Designing a nanobody against a BrnT family toxin

The target is a BrnT family toxin from Hyphomicrobiales: MRSPRFTWDPAKNRLNLAKHGIAFEDVVSMFDGPRAERQDDRFDYGEIRNVAIGLANGHETTVIYTVNDDGQIRIISAWRSIEG

The starting nanobody, numbered sequentially along its chain: QVQLQESGGGLVQAGGSLRLSCAASGTIDSLNVMGWYRQAPGKERELVAGIFSSGIAYYADSVKGRFTISRDNAKNTVYLQMNSLKPEDTAVYYCAVLTIVFTDPVTARNYWGQGTQVTVSS

In silico complex, binder last:
């Protein structure tokens, strides 16, 4: 059985939509396009966390994610990077 | 704090060219985006072009093929080469920098220049 490429906590997705107006489903396309990213190593999060800036539906979007042992991208939070 | 200094605007005939420059001073995280936005009177500010710190660029459809964005990371300077200018390109052009701020939680900050007027006469 193949695992999906992306995963997330459904409760965190609902909170992110309520707080930032962005559902994680709408962020996945960012990973197929141009982006800048680096690892956030300020703390021991118990996992490797990455910060990326890219384009989701044509808008600059910042995403926090990790990569699971299975190679899945787990989206942790996302928000629009430039507020208009 | 980041300060932005734009230059290169002016008046040009349709079909002409201009080159905008924007130098950023202050502290910018290595994970950043620099870009150009424009605002014509009575209209909303719109994206023109952006360039990631990696050097990868993106453009609004209305300028694709006519405008080229580039950056010099050593000088924290972004450039916009504007060719084949049209009267519809008339606007105030704003330089913008988006930088990551490693707070808890992580956030992003954007900074805007004062703007430079570009006027394209027919």
């Amino acid at each position: 059985m193949r695992s999906p490429r992306f995963t997330w906590d459904p409760a965190k997705n609902r909170l992110n939509l309520a707080k930032h107006g962005i559902a994680f489903e709408d962020v996945v396309s960012m990973f197929d396009g141009p982006r800048a990213e680096r690892q956030d190593d300020r703390f021991d999060y118990g996992e490797i966390r990455n910060v990326a800036i890219g384009l989701a539906n044509g808008h600059e979007t910042t995403v926090i994610y990790t990569v699971n042992d299975d190679g899945q991208i787990r989206i942790i939070s996302a928000w629009r990077s430039i507020e208009g | 704090q980041v300060q932005l200094q734009e230059s290169g605007g002016g008046l040009v005939q349709a079909g002409g060219s201009l080159r905008l420059s924007c130098a950023a001073s202050g502290t910018i995280d290595s994970l950043n985006v620099m870009g150009w936005y424009r605002q014509a009177p009575g209209k909303e500010r719109e994206l023109v072009a952006g360039i990631f710190s990696s050097g990868i660029a993106y453009y609004a459809d209305s300028v694709k093929g006519r405008f080229t964005i580039s950056r010099d990371n050593a000088k924290n300077t972004v450039y916009l080469q504007m060719n084949s200018l049209k009267p519809e390109d008339t606007a105030v052009y704003y330089c913008a920098v988006l930088t990551i701020v490693f707070t808890d939680p992580v956030t992003a900050r954007n900074y805007w220049g004062q703007g430079t007027q570009v006027t394209v006469s027919s």

All structures here are computed, and every effect on binding is a prediction rather than a measurement.

What happens with I100→S and A108→W in the binder's CDR3? I100 rests against the target's V51 and I53, while A108 only grazes target T62, W79 and S81. The pair is predicted to be damaging, and the mutant has no reliable placement. Lost hydrophobic contact or crowding by tryptophan could be responsible.

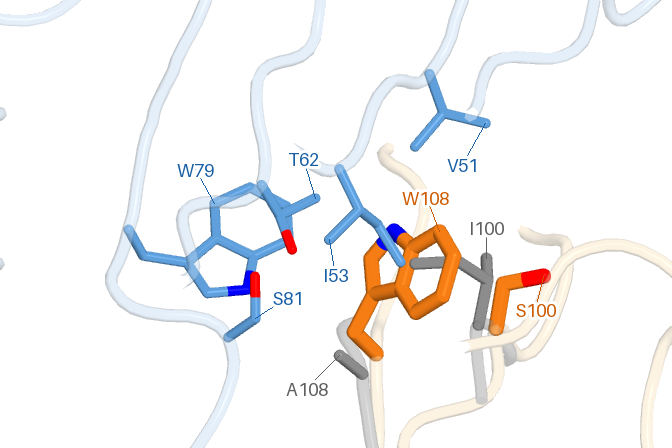
I100→S and A108→W near target V51, I53, T62, W79 and S81, with old side chains gray, new ones orange and target residues blue. Here and below, any dashes link polar atoms that lie close in one sampled model; some don't hold up in repeat predictions, and the text doesn't count them.

How does the binder fare with Y58→F in CDR2 and L98→S in CDR3? Y58 touches target L55 and hydrogen bonds to E60, and L98 lies against target I53, S81 and I82. The prediction is that this is damaging. No dependable binding arrangement emerges, and the missing hydroxyl cannot be judged apart from the missing leucine.

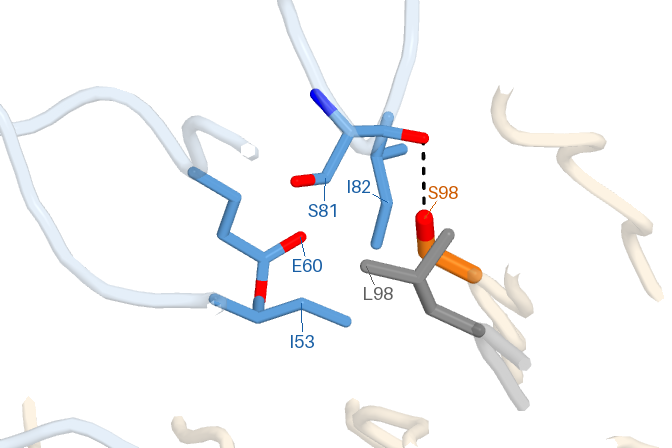
L98→S with target I53, E60, S81 and I82.

What about F52→Y in CDR2 with I100→V? F52 covers target P34, R35, A36, I53 and G54, next to the V51 and I53 patch under I100. These substitutions are predicted to be tolerated, so the starting design remains the current lead. Y52 gains a hydrogen bond to the target's P34 backbone but loses I53, while valine keeps both of isoleucine's partners.

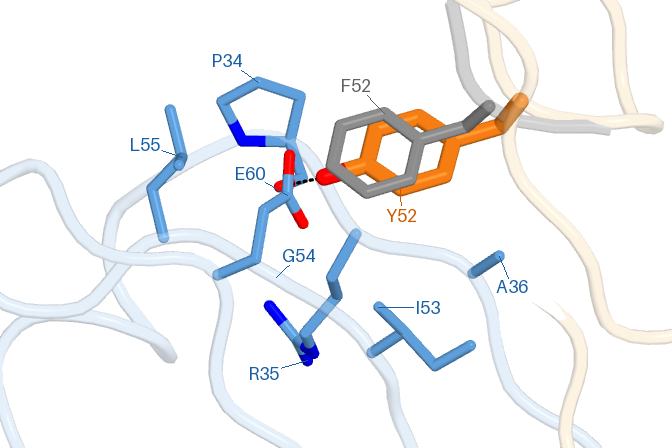
F52→Y with target P34, R35, A36, I53 and G54.

What follows from V101→S and N110→I in CDR3? V101 has no lasting partner, and N110 touches target I82. The mutant is predicted to be advantageous and becomes the current lead. S101 also lacks a steady contact, but I110 lies along target S81 and E83 and forms backbone hydrogen bonds with I82 and G84. Binder A108 also bonds to the I82 backbone. Isoleucine favors an extended chain and may encourage this strand-like pairing, though it is not tested alone.

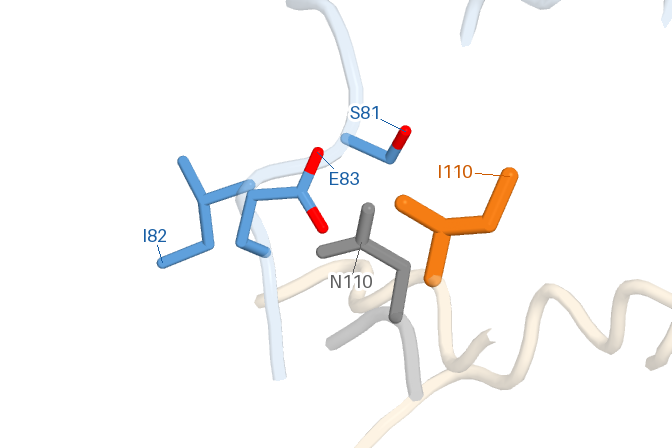
N110→I with target S81, I82 and E83.

What do Y58→A and, in CDR3, Y111→Q do? Y58 contacts target L55 and E60, and Y111 leans on target G84. Together they are predicted to be severely damaging, leaving the complex uncertain. Two aromatic rings disappear at once, and either loss could matter.

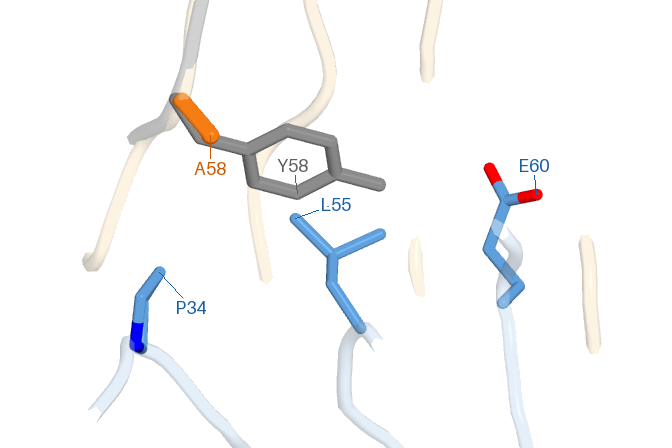
Y58→A overlaid on the earlier design's pose, with target P34, L55 and E60.

How does F102→K in CDR3 turn out? F102 sits against target R38, D40, R42 and V51, with a backbone hydrogen bond to R42. The substitution is predicted to be tolerated, and the current lead stands. Lysine merely brushes R42, which suggests that the ring contributes less than its many neighbors imply.

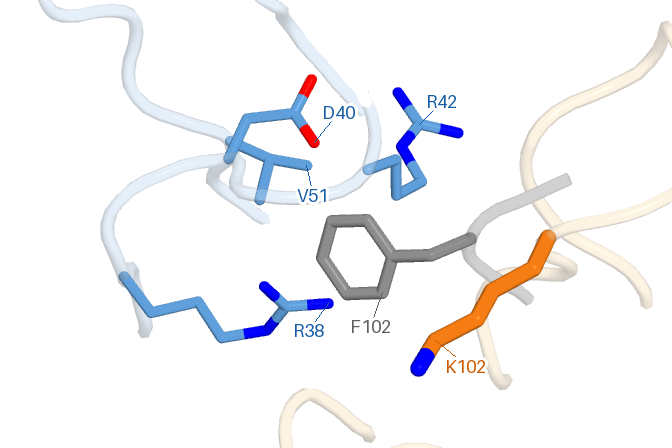
F102→K with target R38, D40, R42 and V51.

What if Y58→E accompanies F102→L? The tyrosine hydrogen bonds to target E60, and the phenylalanine occupies the patch around target R42. Predicted binding hardly changes, and neither is kept. L102 retains its contacts except V51. E58 meets target P34 instead, binder Y37 loses its own bond to E60, and binder V33 and L47 reach target L55. This repacking may compensate for the tyrosine.

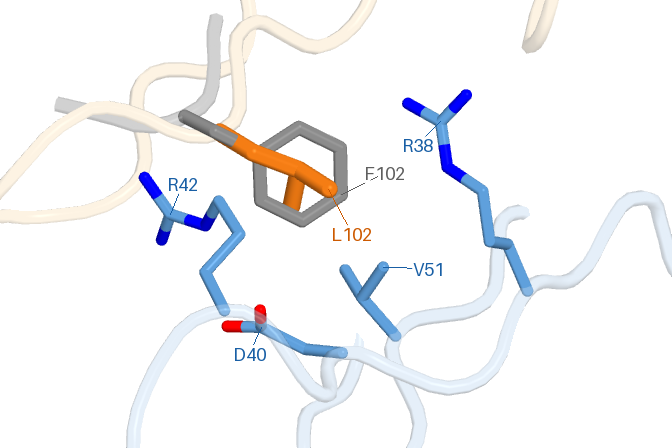
F102→L with target R38, D40, R42 and V51.

What is the effect of L31→I in CDR1 and I56→R in CDR2? L31 nestles among target A36, E37, R38, V51 and I53, whereas I56 skims target P34 and R35. The combination is predicted to be very damaging, with no trustworthy docking. Isoleucine's earlier branch may fit poorly, or the new arginine may be repelled by target R35.

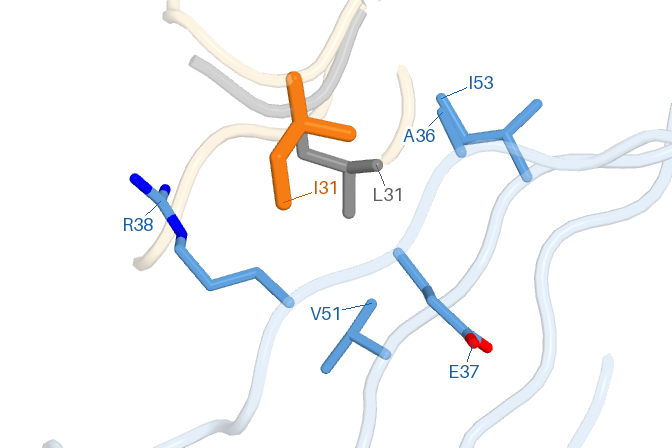
L31→I with target A36, E37, R38, V51 and I53.

Where do L98→H and R109→Y in CDR3 take the design? L98 touches target I53, E60 and S81. R109 lies against target I82 and G84 and hydrogen bonds to the E83 backbone. The pair is predicted to be advantageous, and both enter the current lead. H98 keeps E60 and hydrogen bonds to S81, while Y109 keeps I82 and G84 without the bond to E83. Binder T107 now reaches I82 too. Histidine plausibly suits its polar neighbors and tyrosine the greasy I82, but their contributions cannot be separated.

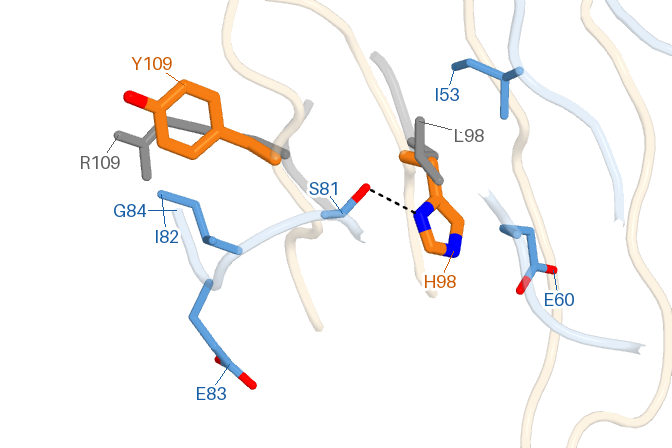
L98→H and R109→Y with target I53, E60, S81, I82, E83 and G84.

What comes of I100→Q with Y111→F? I100 now contacts target V51, I53 and T62, and Y111 rests on target G84. Both are predicted to be tolerated, without displacing the current lead. Q100 trades hydrophobic contact for a hydrogen bond to T62. F111 still covers G84, so the hydroxyl appears dispensable.

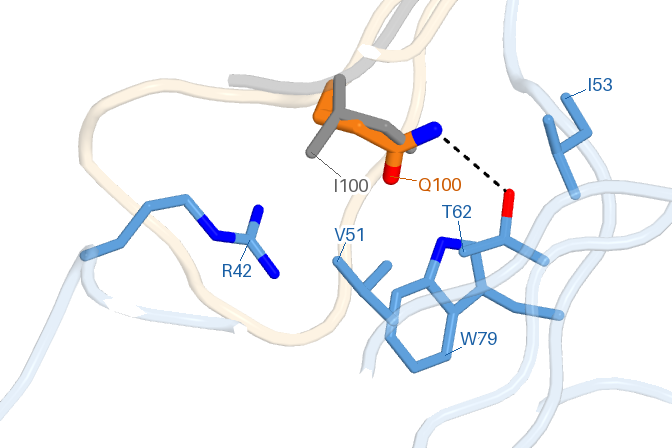
I100→Q with target V51, I53 and T62.

How do V106→E and I110→Q in CDR3 perform? V106 touches target W79, and I110 touches target S81 while pairing with the I82 and G84 backbone. This mutant is predicted to be damaging. Yet E106 forms salt bridges with target K12 and K19 and a hydrogen bond to H20, and Q110 preserves the pairing. Binder F102 loses contact with target R38, D40 and R42, but it does so in the tolerated previous mutant too. The contacts leave the decline unexplained.

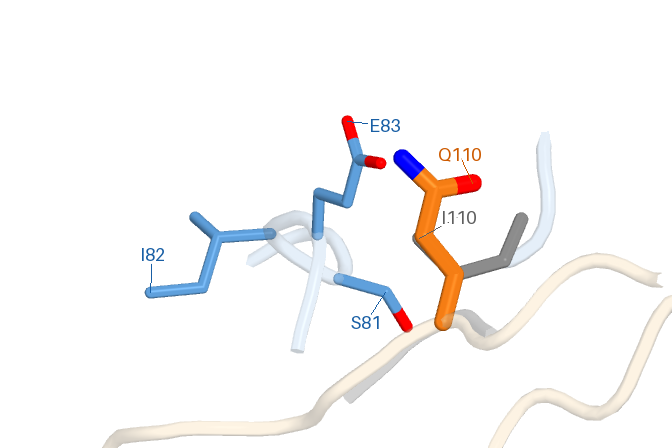
I110→Q with target S81, I82 and E83.

What does D29→F in CDR1 bring? D29 forms a salt bridge with target R38. The substitution is predicted to be advantageous and joins the current lead. F29 has no persistent target contact. Elsewhere, binder F52 and H98 gain target I53 and binder V106 gains target V51, while some other contacts lapse. Any benefit is probably indirect, perhaps through the loop's shape.

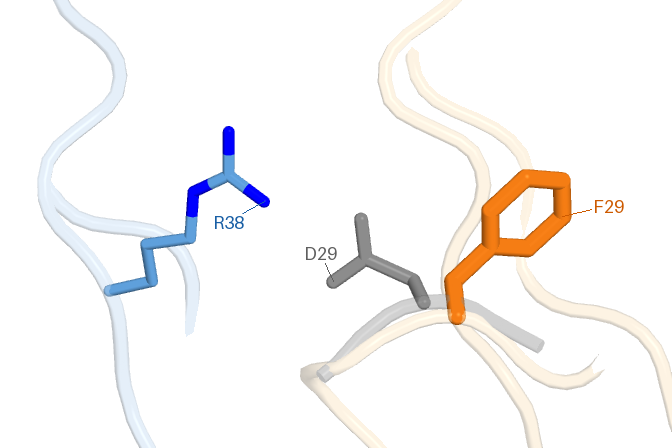
D29→F with target R38.

What happens with Y109→F and Y111→F? Y109 lies on target I82 and G84, and Y111 on G84. The prediction is that the pair is tolerated, and the tyrosines stay. Both phenylalanines retain the same partners, suggesting that these contacts depend on the rings rather than the hydroxyls.

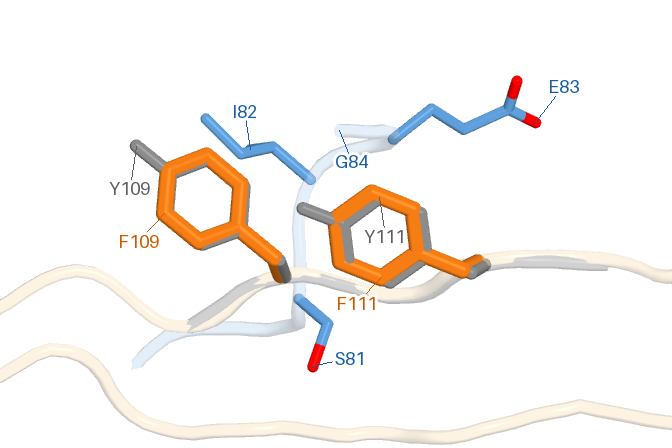
Y109→F and Y111→F with target S81, I82, E83 and G84.

And I100→L on its own? In the current lead, I100 touches only target T62. The change is predicted to be strongly damaging. Leucine adds target V51 and I53, but binder H98 loses I53, Y58 loses its close fit against target E60, and F102 loses its backbone bond to target R42. Since valine and glutamine are accepted in earlier designs, leucine's particular shape may be disturbing its neighbors.

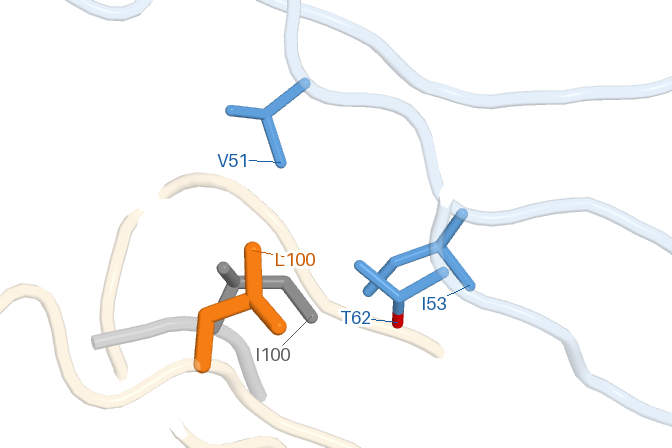
I100→L with target V51, I53 and T62.

How does the design respond to H98→L and Y109→K? H98 contacts target I53 and E60 and hydrogen bonds to S81, while Y109 covers target I82 and G84. Heavy damage to binding is predicted. L98 touches I53 and S81 without the hydrogen bond, K109 finds no stable partner, and binder T107 leaves I82. The pairing loop probably loses support, though either substitution could be the cause.

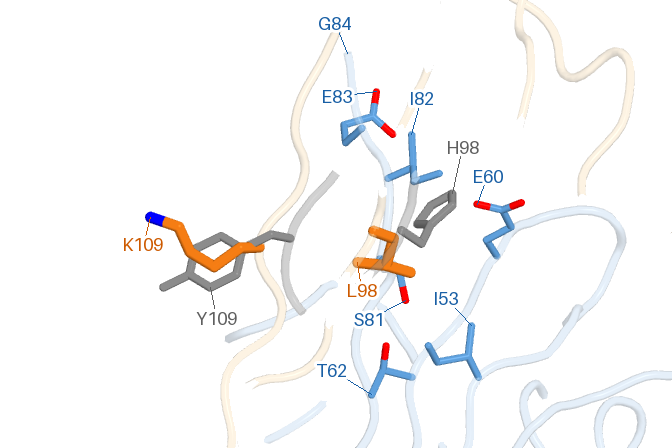
H98→L and Y109→K with target I53, E60, S81, I82 and G84.

What about S30→F in CDR1 with I110→T? S30 hydrogen bonds to target R38, and I110 runs along target S81 to G84. The mutant is predicted to be highly damaging. F30 touches R38 without the bond, T110 scarcely reaches S81, and the backbone bonds from binder positions 108 and 110 vanish. Lost pairing is a likely reason. Threonine also favors extended chains, so that preference alone seems insufficient.

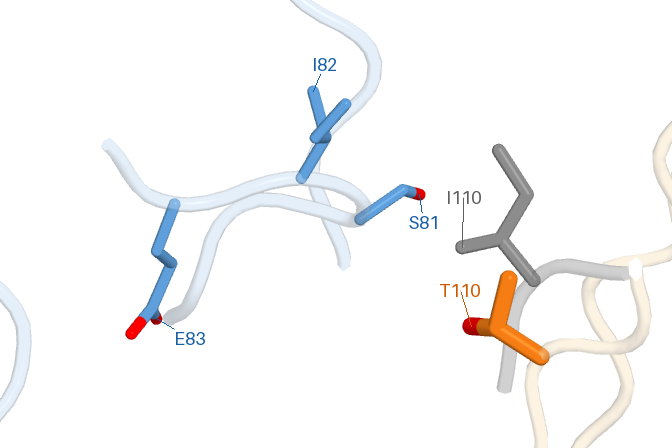
I110→T with target S81, I82 and E83.

What results from Y58→D with T107→R in CDR3? Y58 contacts target L55 and E60, and T107 touches target I82. These substitutions are predicted to be severely damaging. D58 meets target P34, with repacking much like that around the tolerated E58, while R107 holds no steady contact and binder Y109 loses target G84. That resemblance casts suspicion on R107 without isolating it.

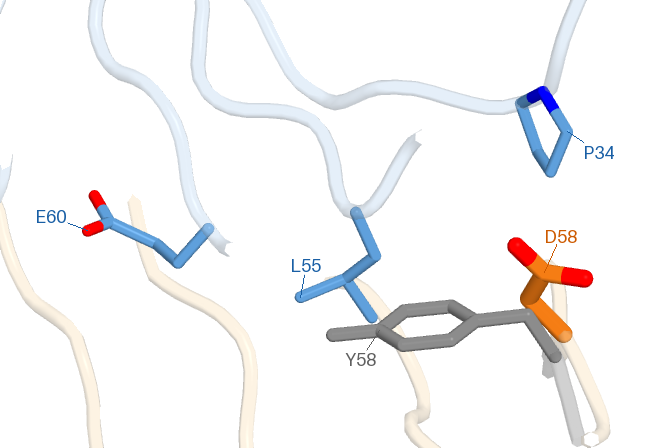
Y58→D with target P34, L55 and E60.

How do H98→P and Y111→A fare? H98 sits among target I53, E60 and S81, and Y111 against target G84. The pair is predicted to be very damaging, and no convincing complex forms. Proline removes histidine's hydrogen bond and restricts the backbone, while alanine removes a ring; either might unsettle CDR3.

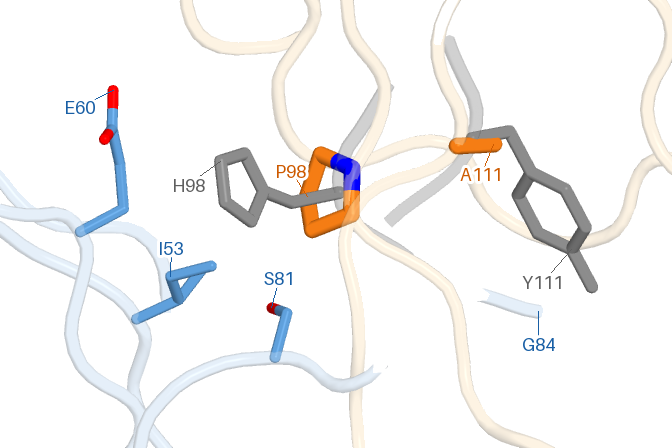
H98→P and Y111→A overlaid on the earlier design's pose, with target I53, E60, S81 and G84.

What does Y111→P do alone? The tyrosine's only partner is target G84. The predicted effect is strongly damaging, with the binder's position unresolved. Proline loses the aromatic ring and may also distort the backbone beside I110, where the chains pair.

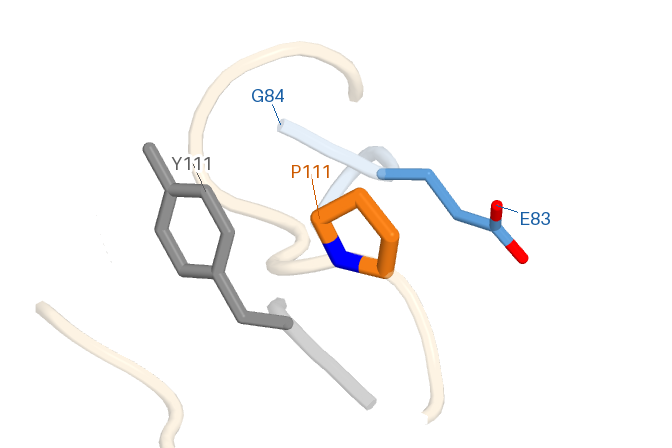
Y111→P overlaid on the earlier design's pose, with target E83 and G84.

The best design overall carries D29→F, L98→H, V101→S, R109→Y and N110→I. It is predicted to bind far better than the starting nanobody, with a confidently modelled interface.

Its sequence is: QVQLQESGGGLVQAGGSLRLSCAASGTIFSLNVMGWYRQAPGKERELVAGIFSSGIAYYADSVKGRFTISRDNAKNTVYLQMNSLKPEDTAVYYCAVHTISFTDPVTAYIYWGQGTQVTVSS

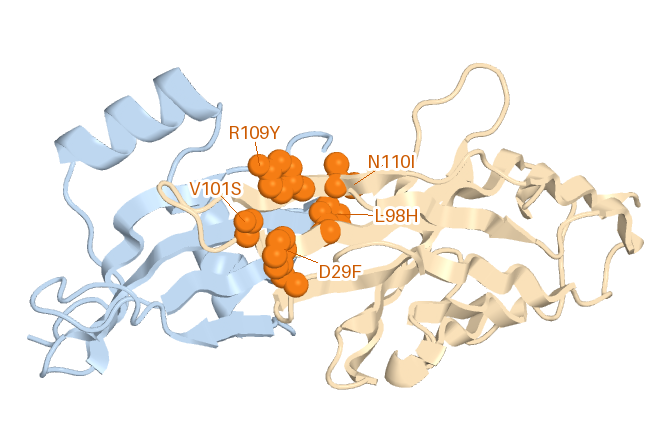
The final complex, with the target pale blue, the binder pale orange and side chains that differ from the start as orange spheres.

The predictions favor a binder whose CDR3 backbone, at positions 108 and 110, pairs with target I82 and G84. Isoleucine at 110 and aromatic rings at 109 and 111, either tyrosine or phenylalanine, accompany that pairing in the best designs. Histidine at binder 98 suits the polar target E60 and S81. Binder L31 and an aromatic residue at 52 cover the surface around target A36 and I53. Binder Y37 and Y58 hydrogen bond to target E60, though these bonds can be traded away. Position 102 accepts varied side chains, and phenylalanine is favored over aspartate at 29 despite the lost salt bridge.

The clearest substitutions to avoid are leucine at binder 100 and proline at 111. Other non-aromatic residues at 111, lysine at 109, arginine at 107 and polar replacements for I110 are suspect, but fare poorly only in pairs. Extra contacts or salt bridges do not by themselves ensure better predicted binding.